# Designing a nanobody against an HTH iclR-type domain

The binder covered a surface of short helical stretches and neighbouring loops, where exposed backbone lay among nonpolar and charged side chains. This surface belonged to an HTH iclR-type domain-containing protein from Enterobacterales, and the binder was a nanobody of 118 residues. All structures and binding changes described here were computed, and none was measured.

Target sequence: MYVTPTPAPFTSPNDSERTNLATILNTVDLRATAPRINVLHYLNTTDIPVTAEMVSRCVDLPLSTAYRTLTALEVTRLAGVTFGRGDVTRWFRFTPDTPQHCPACGQSLYGEYA

Starting nanobody: QVQLVESGGGLVQPGGSLRLSCAASGFILSDYYVNWYRQVPGQGLEWVTSIFRNGNTLYADSVKGRFTVSRDNPKSTVSLQMNSLKPEDTGVYYCMAVNLEDPFIRHWGQGTQVTVSS

Folding the sequences together gives this model.
Amino acid sequence: MYVTPTPAPFTSPNDSERTNLATILNTVDLRATAPRINVLHYLNTTDIPVTAEMVSRCVDLPLSTAYRTLTALEVTRLAGVTFGRGDVTRWFRFTPDTPQHCPACGQSLYGEYA
Amino acid sequence: QVQLVESGGGLVQPGGSLRLSCAASGFILSDYYVNWYRQVPGQGLEWVTSIFRNGNTLYADSVKGRFTVSRDNPKSTVSLQMNSLKPEDTGVYYCMAVNLEDPFIRHWGQGTQVTVSS
Repeated sequence: MYVTPTPAPFTSPNDSERTNLATILNTVDLRATAPRINVLHYLNTTDIPVTAEMVSRCVDLPLSTAYRTLTALEVTRLAGVTFGRGDVTRWFRFTPDTPQHCPACGQSLYGEYA
Repeated sequence: QVQLVESGGGLVQPGGSLRLSCAASGFILSDYYVNWYRQVPGQGLEWVTSIFRNGNTLYADSVKGRFTVSRDNPKSTVSLQMNSLKPEDTGVYYCMAVNLEDPFIRHWGQGTQVTVSS
């Protein structure tokens, strides 16, 4: 039997978390907009990689905004990408110590996709 | 015509140094966040380092302390100084530029080969 994991629900960042998230975004030259803060927070708190559709529903953003925000986080290395079932792109919180390649097969665990 | 070109690769012994350059033409590089990636034999593409418009830098743990990225906006170049090179640093090094206001468009160079071998 196949079971797809359910992502954690979104909870808003508190004032301290919001300030820290804004500092992180500014460090990578991203203006700390509400969508960017909330999506980065969601990636910090979810326990599985998530799709843009999940982010759109859980964070309550238009799908186009969710996708643009995730892409900005990906290209600045605040988020990584992986492929789930059906080759659907999923995002997760990237940190400098997160593995970049599968040690068994060498496949990239994060990608720069054009 | 928009172009990025990497240079400075070559063959070096372990412990040696190389300086790579990424030169831009056809766009204003100072508006761009710039990345270095490498394609390691038998593995996919690996992020190495980033330099942002504000001058902040990030490094992969595997290169931190050994590699230094810098930018020269008047010359439209980004440089990667690679010190204490190891055989596992062998690969094709690519630079990539993106304007964060339109992150779907990414400019890639064609790559420069770095080989670290005894």

Numbering runs sequentially along each chain, without an antibody numbering scheme. Target residues are labelled as such, and all others belong to the nanobody.

At the start, CDR2 lay against target N26 to D29, CDR1 touched target V75 and T76, and CDR3 ran along the helix spanning target Y67 to T76. Framework residues reached target R77, F94, Q100, H101 and E112. Each design was made from, and compared with, the best so far, called the working design.

## Design 1

R53G+F104M+R106F came out far behind in the prediction. R53 in CDR2 had formed a salt bridge with target D29. In CDR3, R106 had paired with target E74 and E112, and F104 had rested on target Y67, R68 and T71. The variant could not be placed reliably, perhaps because it lacked both positive charges facing these acids.

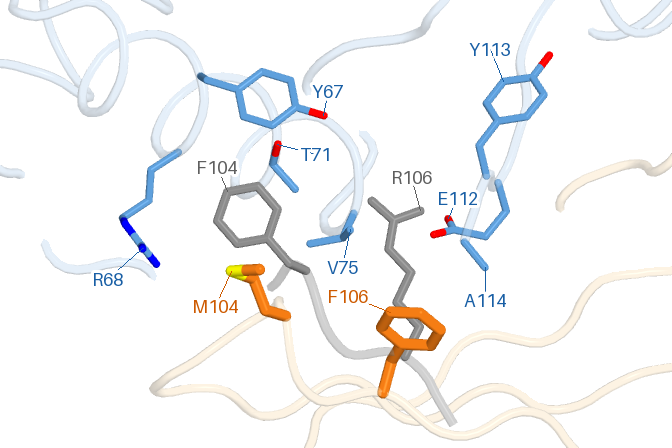
R106F and F104M overlaid on the earlier pose near target Y67, R68, T71 and E112, with old side chains gray, new ones orange and target residues blue. Throughout, dashed lines are the polar contacts of just the one model drawn; the text counts only contacts that most of the models share.

## Design 2

Predicted binding was weaker with N54A+M96K+F104D. N54 had hydrogen-bonded to the backbone of target N26, which an alanine side chain cannot do, while M96 in CDR3 had only grazed target E112. Aspartate put a charge where the F104 ring had packed. Any of these could have mattered, as the binding position was uncertain.

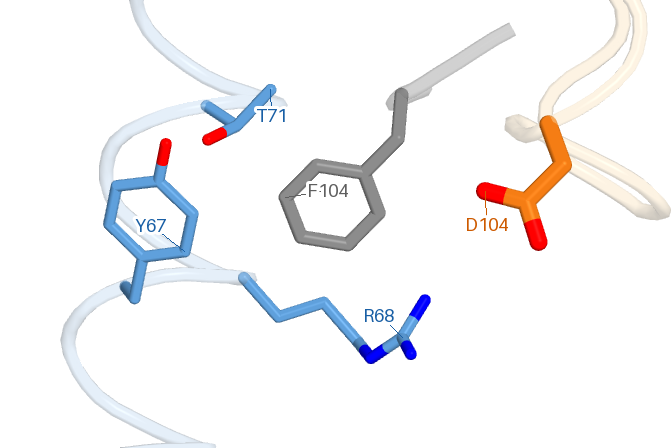
F104D overlaid on the earlier pose beside target Y67, R68 and T71.

## Design 3

F52Y+V98T raised the predicted affinity and became the working design. In CDR2, Y52 kept the ring's packing on target V28 and T76 and added a hydrogen bond to the latter's backbone. In CDR3, threonine, shaped much like valine, still touched target V75. Elsewhere, Y33 moved its hydrogen bond from target V75 to target D29, and L58 met target P96. The added bond may have helped, but neither mutation was tested alone.

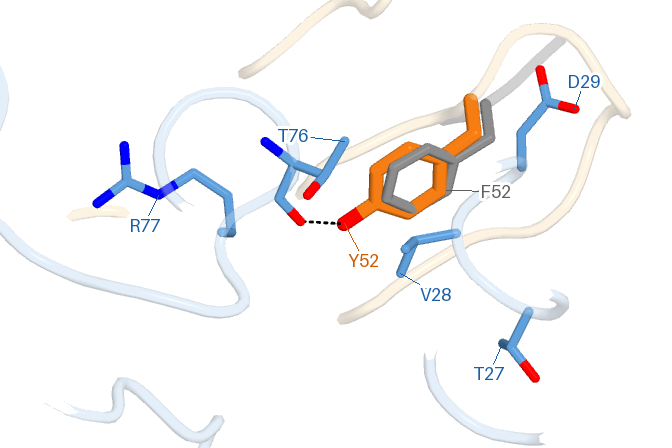
F52Y beside target V28, D29 and T76.

## Design 4

With Y52F+N54G+L100D, predicted affinity fell sharply. The mutations removed the new hydroxyl, the N54 side chain lying on target D29, and a CDR3 leucine packed on target L30 and A72. No dependable pose emerged, but a carboxylate would plausibly be a poor partner for those nonpolar residues.

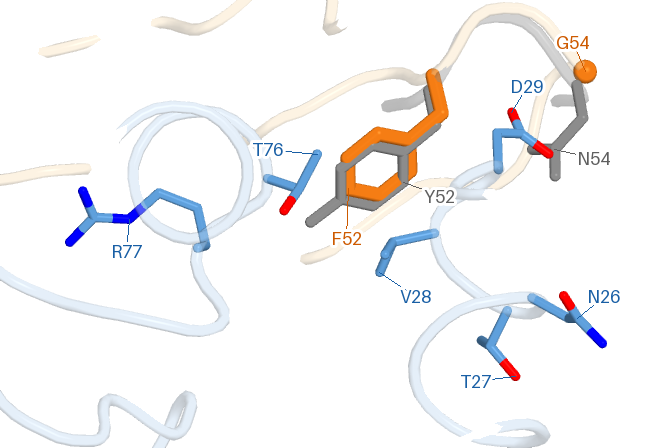
Y52F and N54G near target N26, V28, D29 and T76.

## Design 5

S50N+R53E+N54F, all in CDR2, finished far behind in the prediction. S50 had hardly reached target R77, whereas R53 and N54 had both leaned on target D29. Reversing the charge at 53 may have turned attraction into repulsion, though the model found no convincing arrangement in which to check this.

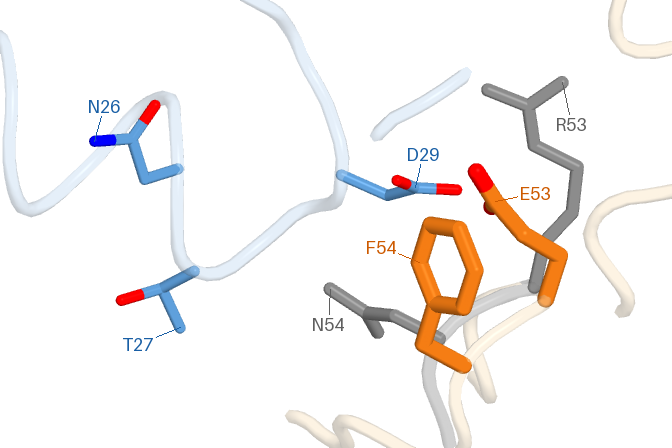
N54F and R53E overlaid on the earlier pose near target N26, T27 and D29.

## Design 6

L29F+D31E+Y33S strengthened predicted binding, and all three CDR1 mutations were carried forward. Positions 29 and 31 had no stable contact before or after. Serine gave up Y33's packing on target T76 and its hydrogen bond to the backbone of target D29. Meanwhile, N35 gained a hydrogen bond to the backbone of target V75, L100 shifted from target A72 to T76, and P103 reached target A72. Removing a bulky ring may have let its neighbours settle, but the gain belonged to the mutations as a group.

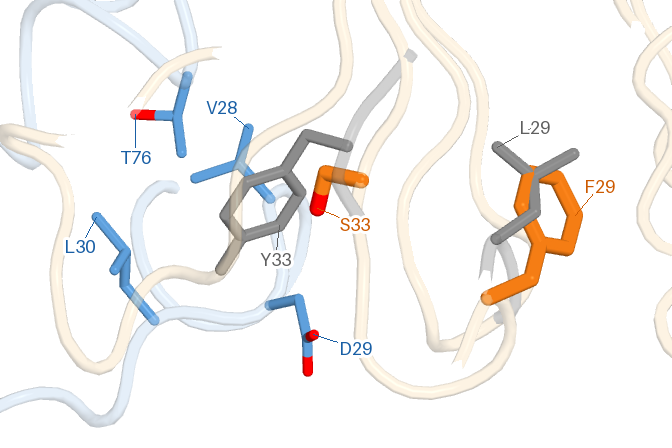
Y33S and L29F with target V28, D29, L30 and T76.

## Design 7

Predicted binding was much weaker for S50N+Y52A. N50 gained a hydrogen bond to the backbone of target V75, but alanine scarcely reached the surface that Y52 had covered, and R53 stopped packing on target D29. The new bond apparently could not make up for the missing ring.

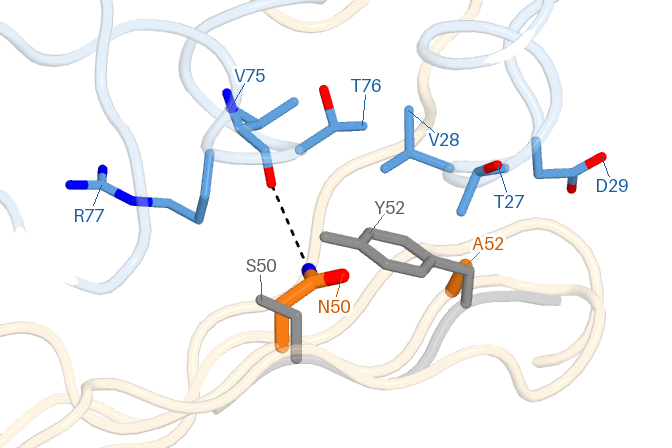
Y52A and S50N near target V28, V75, T76 and R77.

## Design 8

Y52S+L58V+F104D lowered predicted affinity greatly. Two interface rings became small polar side chains, and the CDR2 leucine on target P96 was shortened. Lost packing was a likely cause, although the complex could not be modelled with confidence.

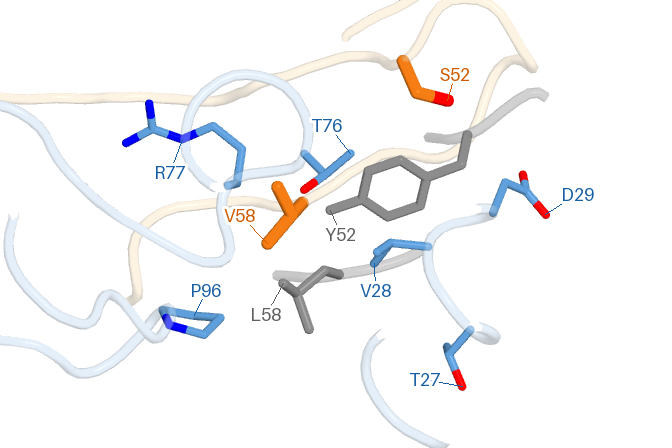
Y52S and L58V near target V28, T76 and P96.

## Design 9

Y52F+N54G came out behind in the prediction. F52 still covered target V28 and T76, without the hydrogen bond. Glycine exchanged N54's bond to the backbone of target N26 for one between its own backbone and target D29, and N35 lost its bond to target V75. The smaller loss than in design 4 was consistent with L100D having been costly there, though the backgrounds differed.

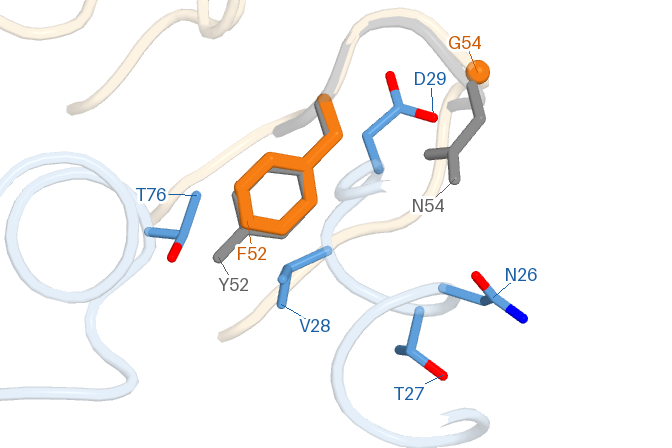
Y52F and N54G beside target N26, V28, D29 and T76.

## Design 10

Predicted affinity was lower with L100M+F104S. Methionine preserved the leucine's packing on target D29, L30 and T76, whereas serine kept none of the F104 contacts. The hydrogen bonds from N35 to target V75 and from the E101 backbone to target R68 also disappeared. This pattern pointed more toward the lost ring than toward the methionine.

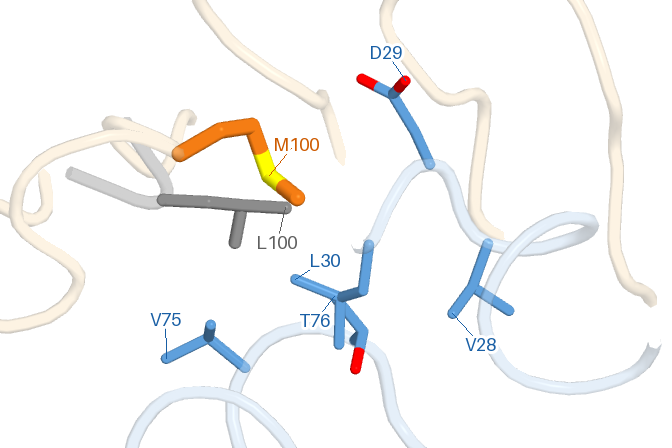
L100M beside target D29, L30 and T76.

## Design 11

N35D+Y52I+P103I trailed far behind in the prediction. Aspartate, lacking an amide to donate a hydrogen bond, lost the link to the backbone of target V75. I52 held target V28 but not T76, suggesting that a branched side chain could not span what a ring had. I103 kept target T71 and traded target A72 for V75, while L100 left target L30.

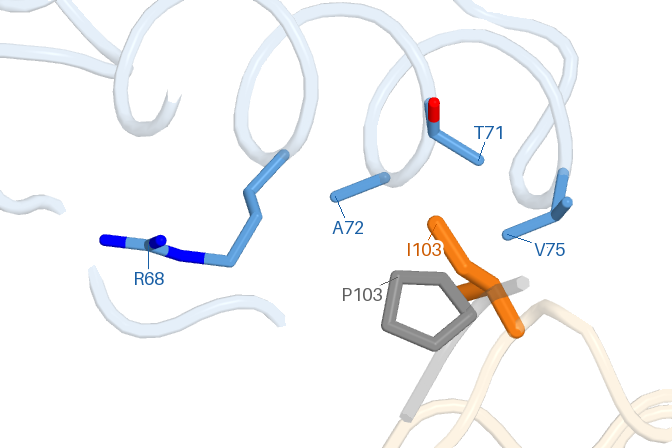
P103I near target T71, A72 and V75.

## Design 12

N35V+T98W weakened predicted binding. Valine dropped the hydrogen bond to the backbone of target V75, but W98 supplied its own and packed on target V75 and T76. L100 lost target T76 and E101 lost target R68, so the large indole may have gained its contacts at its neighbours' expense.

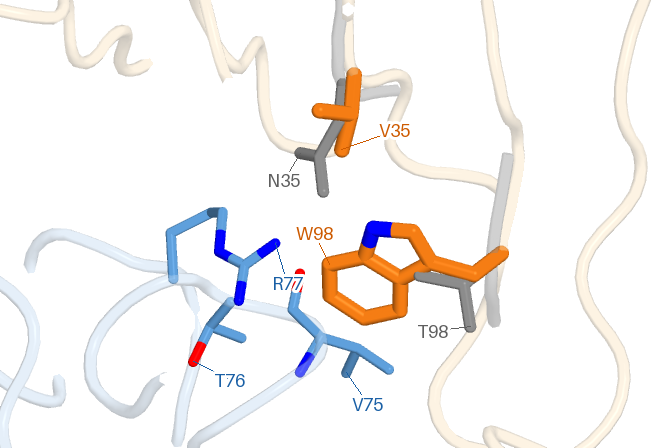
T98W and N35V beside target V75, T76 and R77.

## Design 13

For N54T+E101Q+R106H, predicted affinity was much lower. E101 had bound target R68 through its backbone, which glutamine could in principle do too. Threonine has less reach than N54, and histidine, short and mostly neutral, is a poor replacement for the arginine paired with target E74. Without a trustworthy pose, these explanations remained tentative.

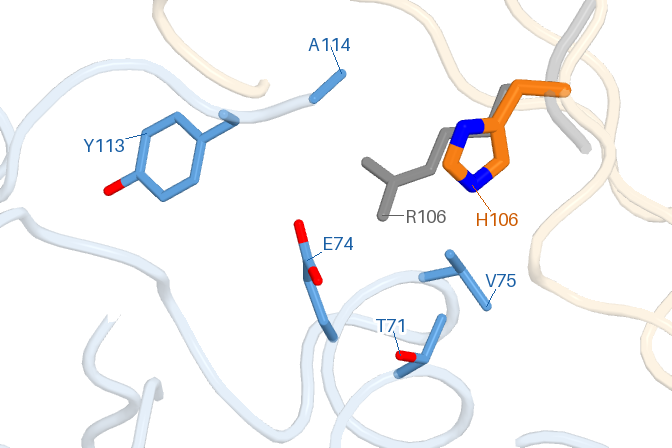
R106H near target T71, E74 and V75.

## Design 14

E101F+P103K+F104Y, all in CDR3, gave far weaker predicted binding. F101 lost the backbone bond to target R68, K103 kept target T71 but not A72, and Y104 merely brushed target Y67. T98 and L100 also lost contacts. The loop seemed to have shifted, perhaps for want of the rigid proline, so an aromatic residue at 104 was not sufficient by itself.

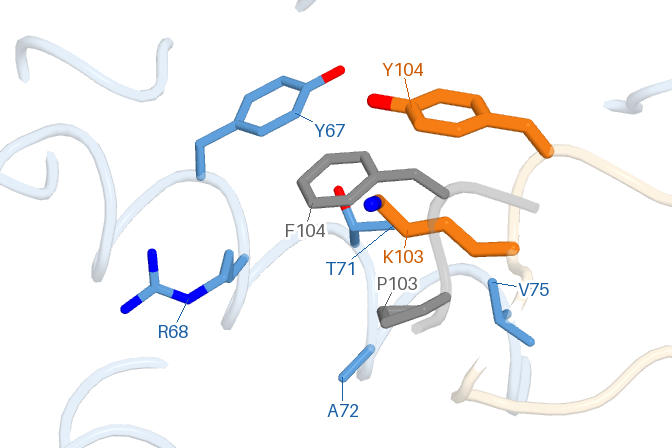
P103K and F104Y near target Y67, R68, T71 and A72.

## Design 15

Y52F+T98V+P103T left predicted affinity essentially unchanged, and the working design was retained. F52 packed on target V28, D29 and T76, and V98 on target V75. T103 lost the proline's contacts, but F104 took over target A72. Although this reversed design 3 and removed hydrogen bonds from positions 35, 52 and 101, there was no clear cost. In this background, the ring at 52 seemed to matter more than its hydroxyl.

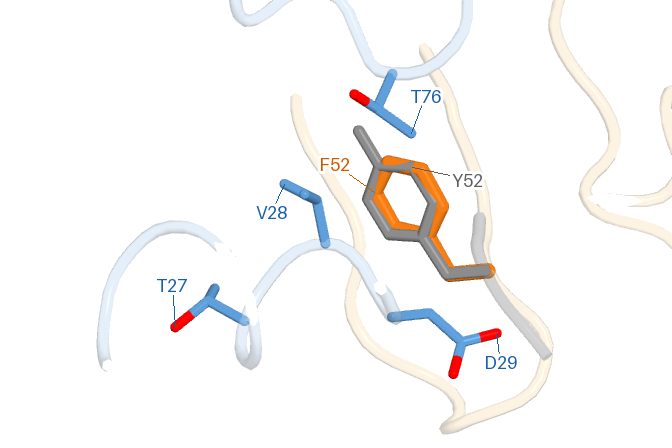
Y52F beside target V28, D29 and T76.

## Design 16

The prediction put Y52F+N54D+R106L far behind, and the pose was unresolved. Design 15 had tolerated F52, which cast suspicion on the other mutations. D54 would bring a negative charge beside target D29, and leucine could not pair with target E74 as R106 had.

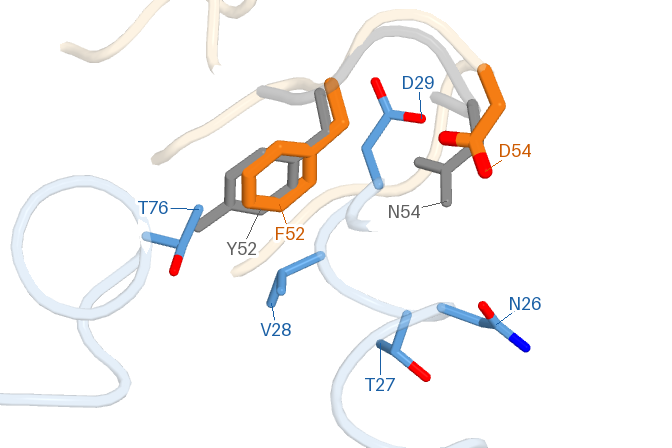
Y52F and N54D near target N26, V28, D29 and T76.

## Design 17

With L58N+P103L+F104I, predicted binding was weaker. N58 nearly let go of target P96, and L103 kept neither target T71 nor A72. I104 touched target T71 but missed target Y67 and R68. Design 15 had tolerated similar losses at 58 and 103, making the reduced coverage at 104 the likelier cause.

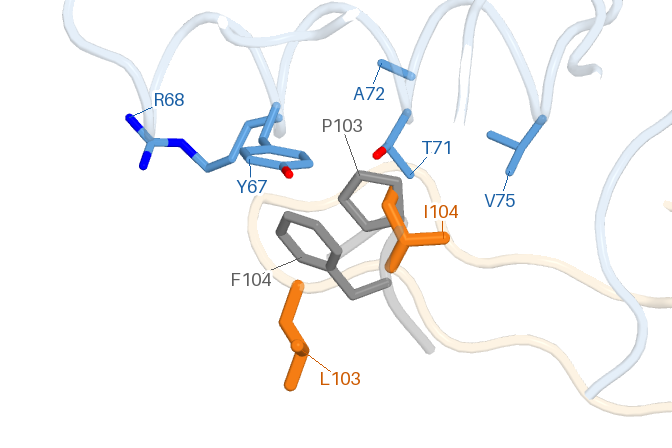
F104I and P103L near target Y67, R68, T71 and A72.

## Design 18

L100W+R106W caused a large drop in predicted affinity, and the model could not settle on a pose. One tryptophan may have crowded the leucine's site among target D29, L30 and T76. The other removed the charge needed for a salt bridge to target E74.

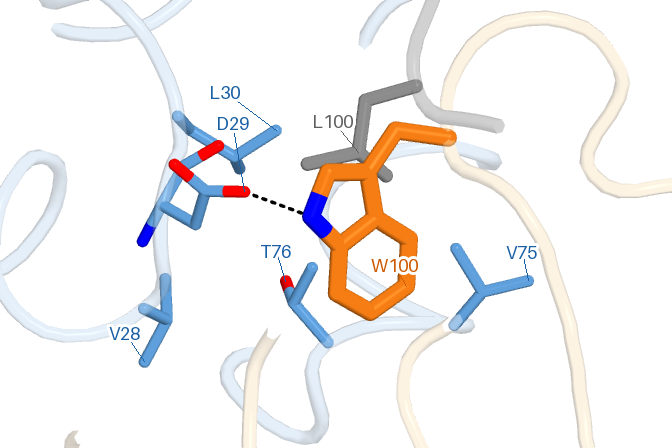
L100W near target D29, L30 and T76.

## Design 19

N35I+N54G came out far behind in the prediction. Isoleucine made only glancing contact with target V75, and glycine again bonded to target D29 through its backbone instead of reaching target N26. Both amides had bound exposed target backbone, and losing them together may have been costly, though the contacts did not fully explain so large a drop.

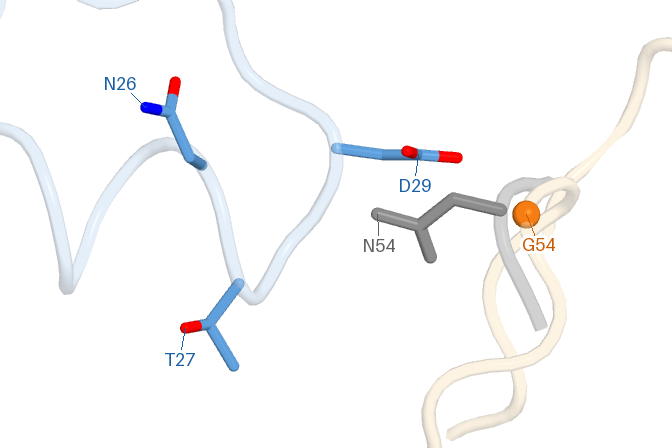
N54G beside target N26, T27 and D29.

## What this target wants from a binder

The best design overall was design 6, which carried L29F+D31E+Y33S+F52Y+V98T. Its predicted binding was much stronger than that of the starting nanobody, and its interface was modelled with moderate confidence.

Final nanobody: QVQLVESGGGLVQPGGSLRLSCAASGFIFSEYSVNWYRQVPGQGLEWVTSIYRNGNTLYADSVKGRFTVSRDNPKSTVSLQMNSLKPEDTGVYYCMATNLEDPFIRHWGQGTQVTVSS

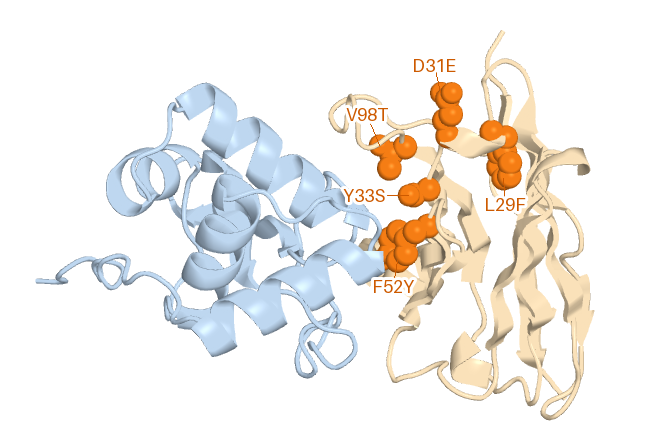
The final complex, with the target pale blue, the nanobody pale orange and side chains that differ from the start shown as orange spheres.

Because mutations always came in groups, preferences at single positions were inferred. The predictions favored an aromatic ring at 52 over target V28 and T76, and phenylalanine at 104 over target Y67, R68 and T71. They favored arginines at 53 and 106, opposite target D29 and E74, and asparagine at 54 to reach the backbone of target N26.

Around these positions, they favored a medium-sized nonpolar side chain at 100 by target L30, threonine or valine at 98 on target V75, and asparagine at 35. Serine at 33 belonged to a favorable CDR1 combination. Framework residues Q43, E46 and W47 contacted the target R77, F94, Q100 and H101 surface but were never varied.

The predictions argued against small or aliphatic replacements for either ring, loss of either arginine, acidic residues facing target D29, and tryptophan at 98 or 100. Extra hydrogen bonds did not rescue designs that gave up established packing.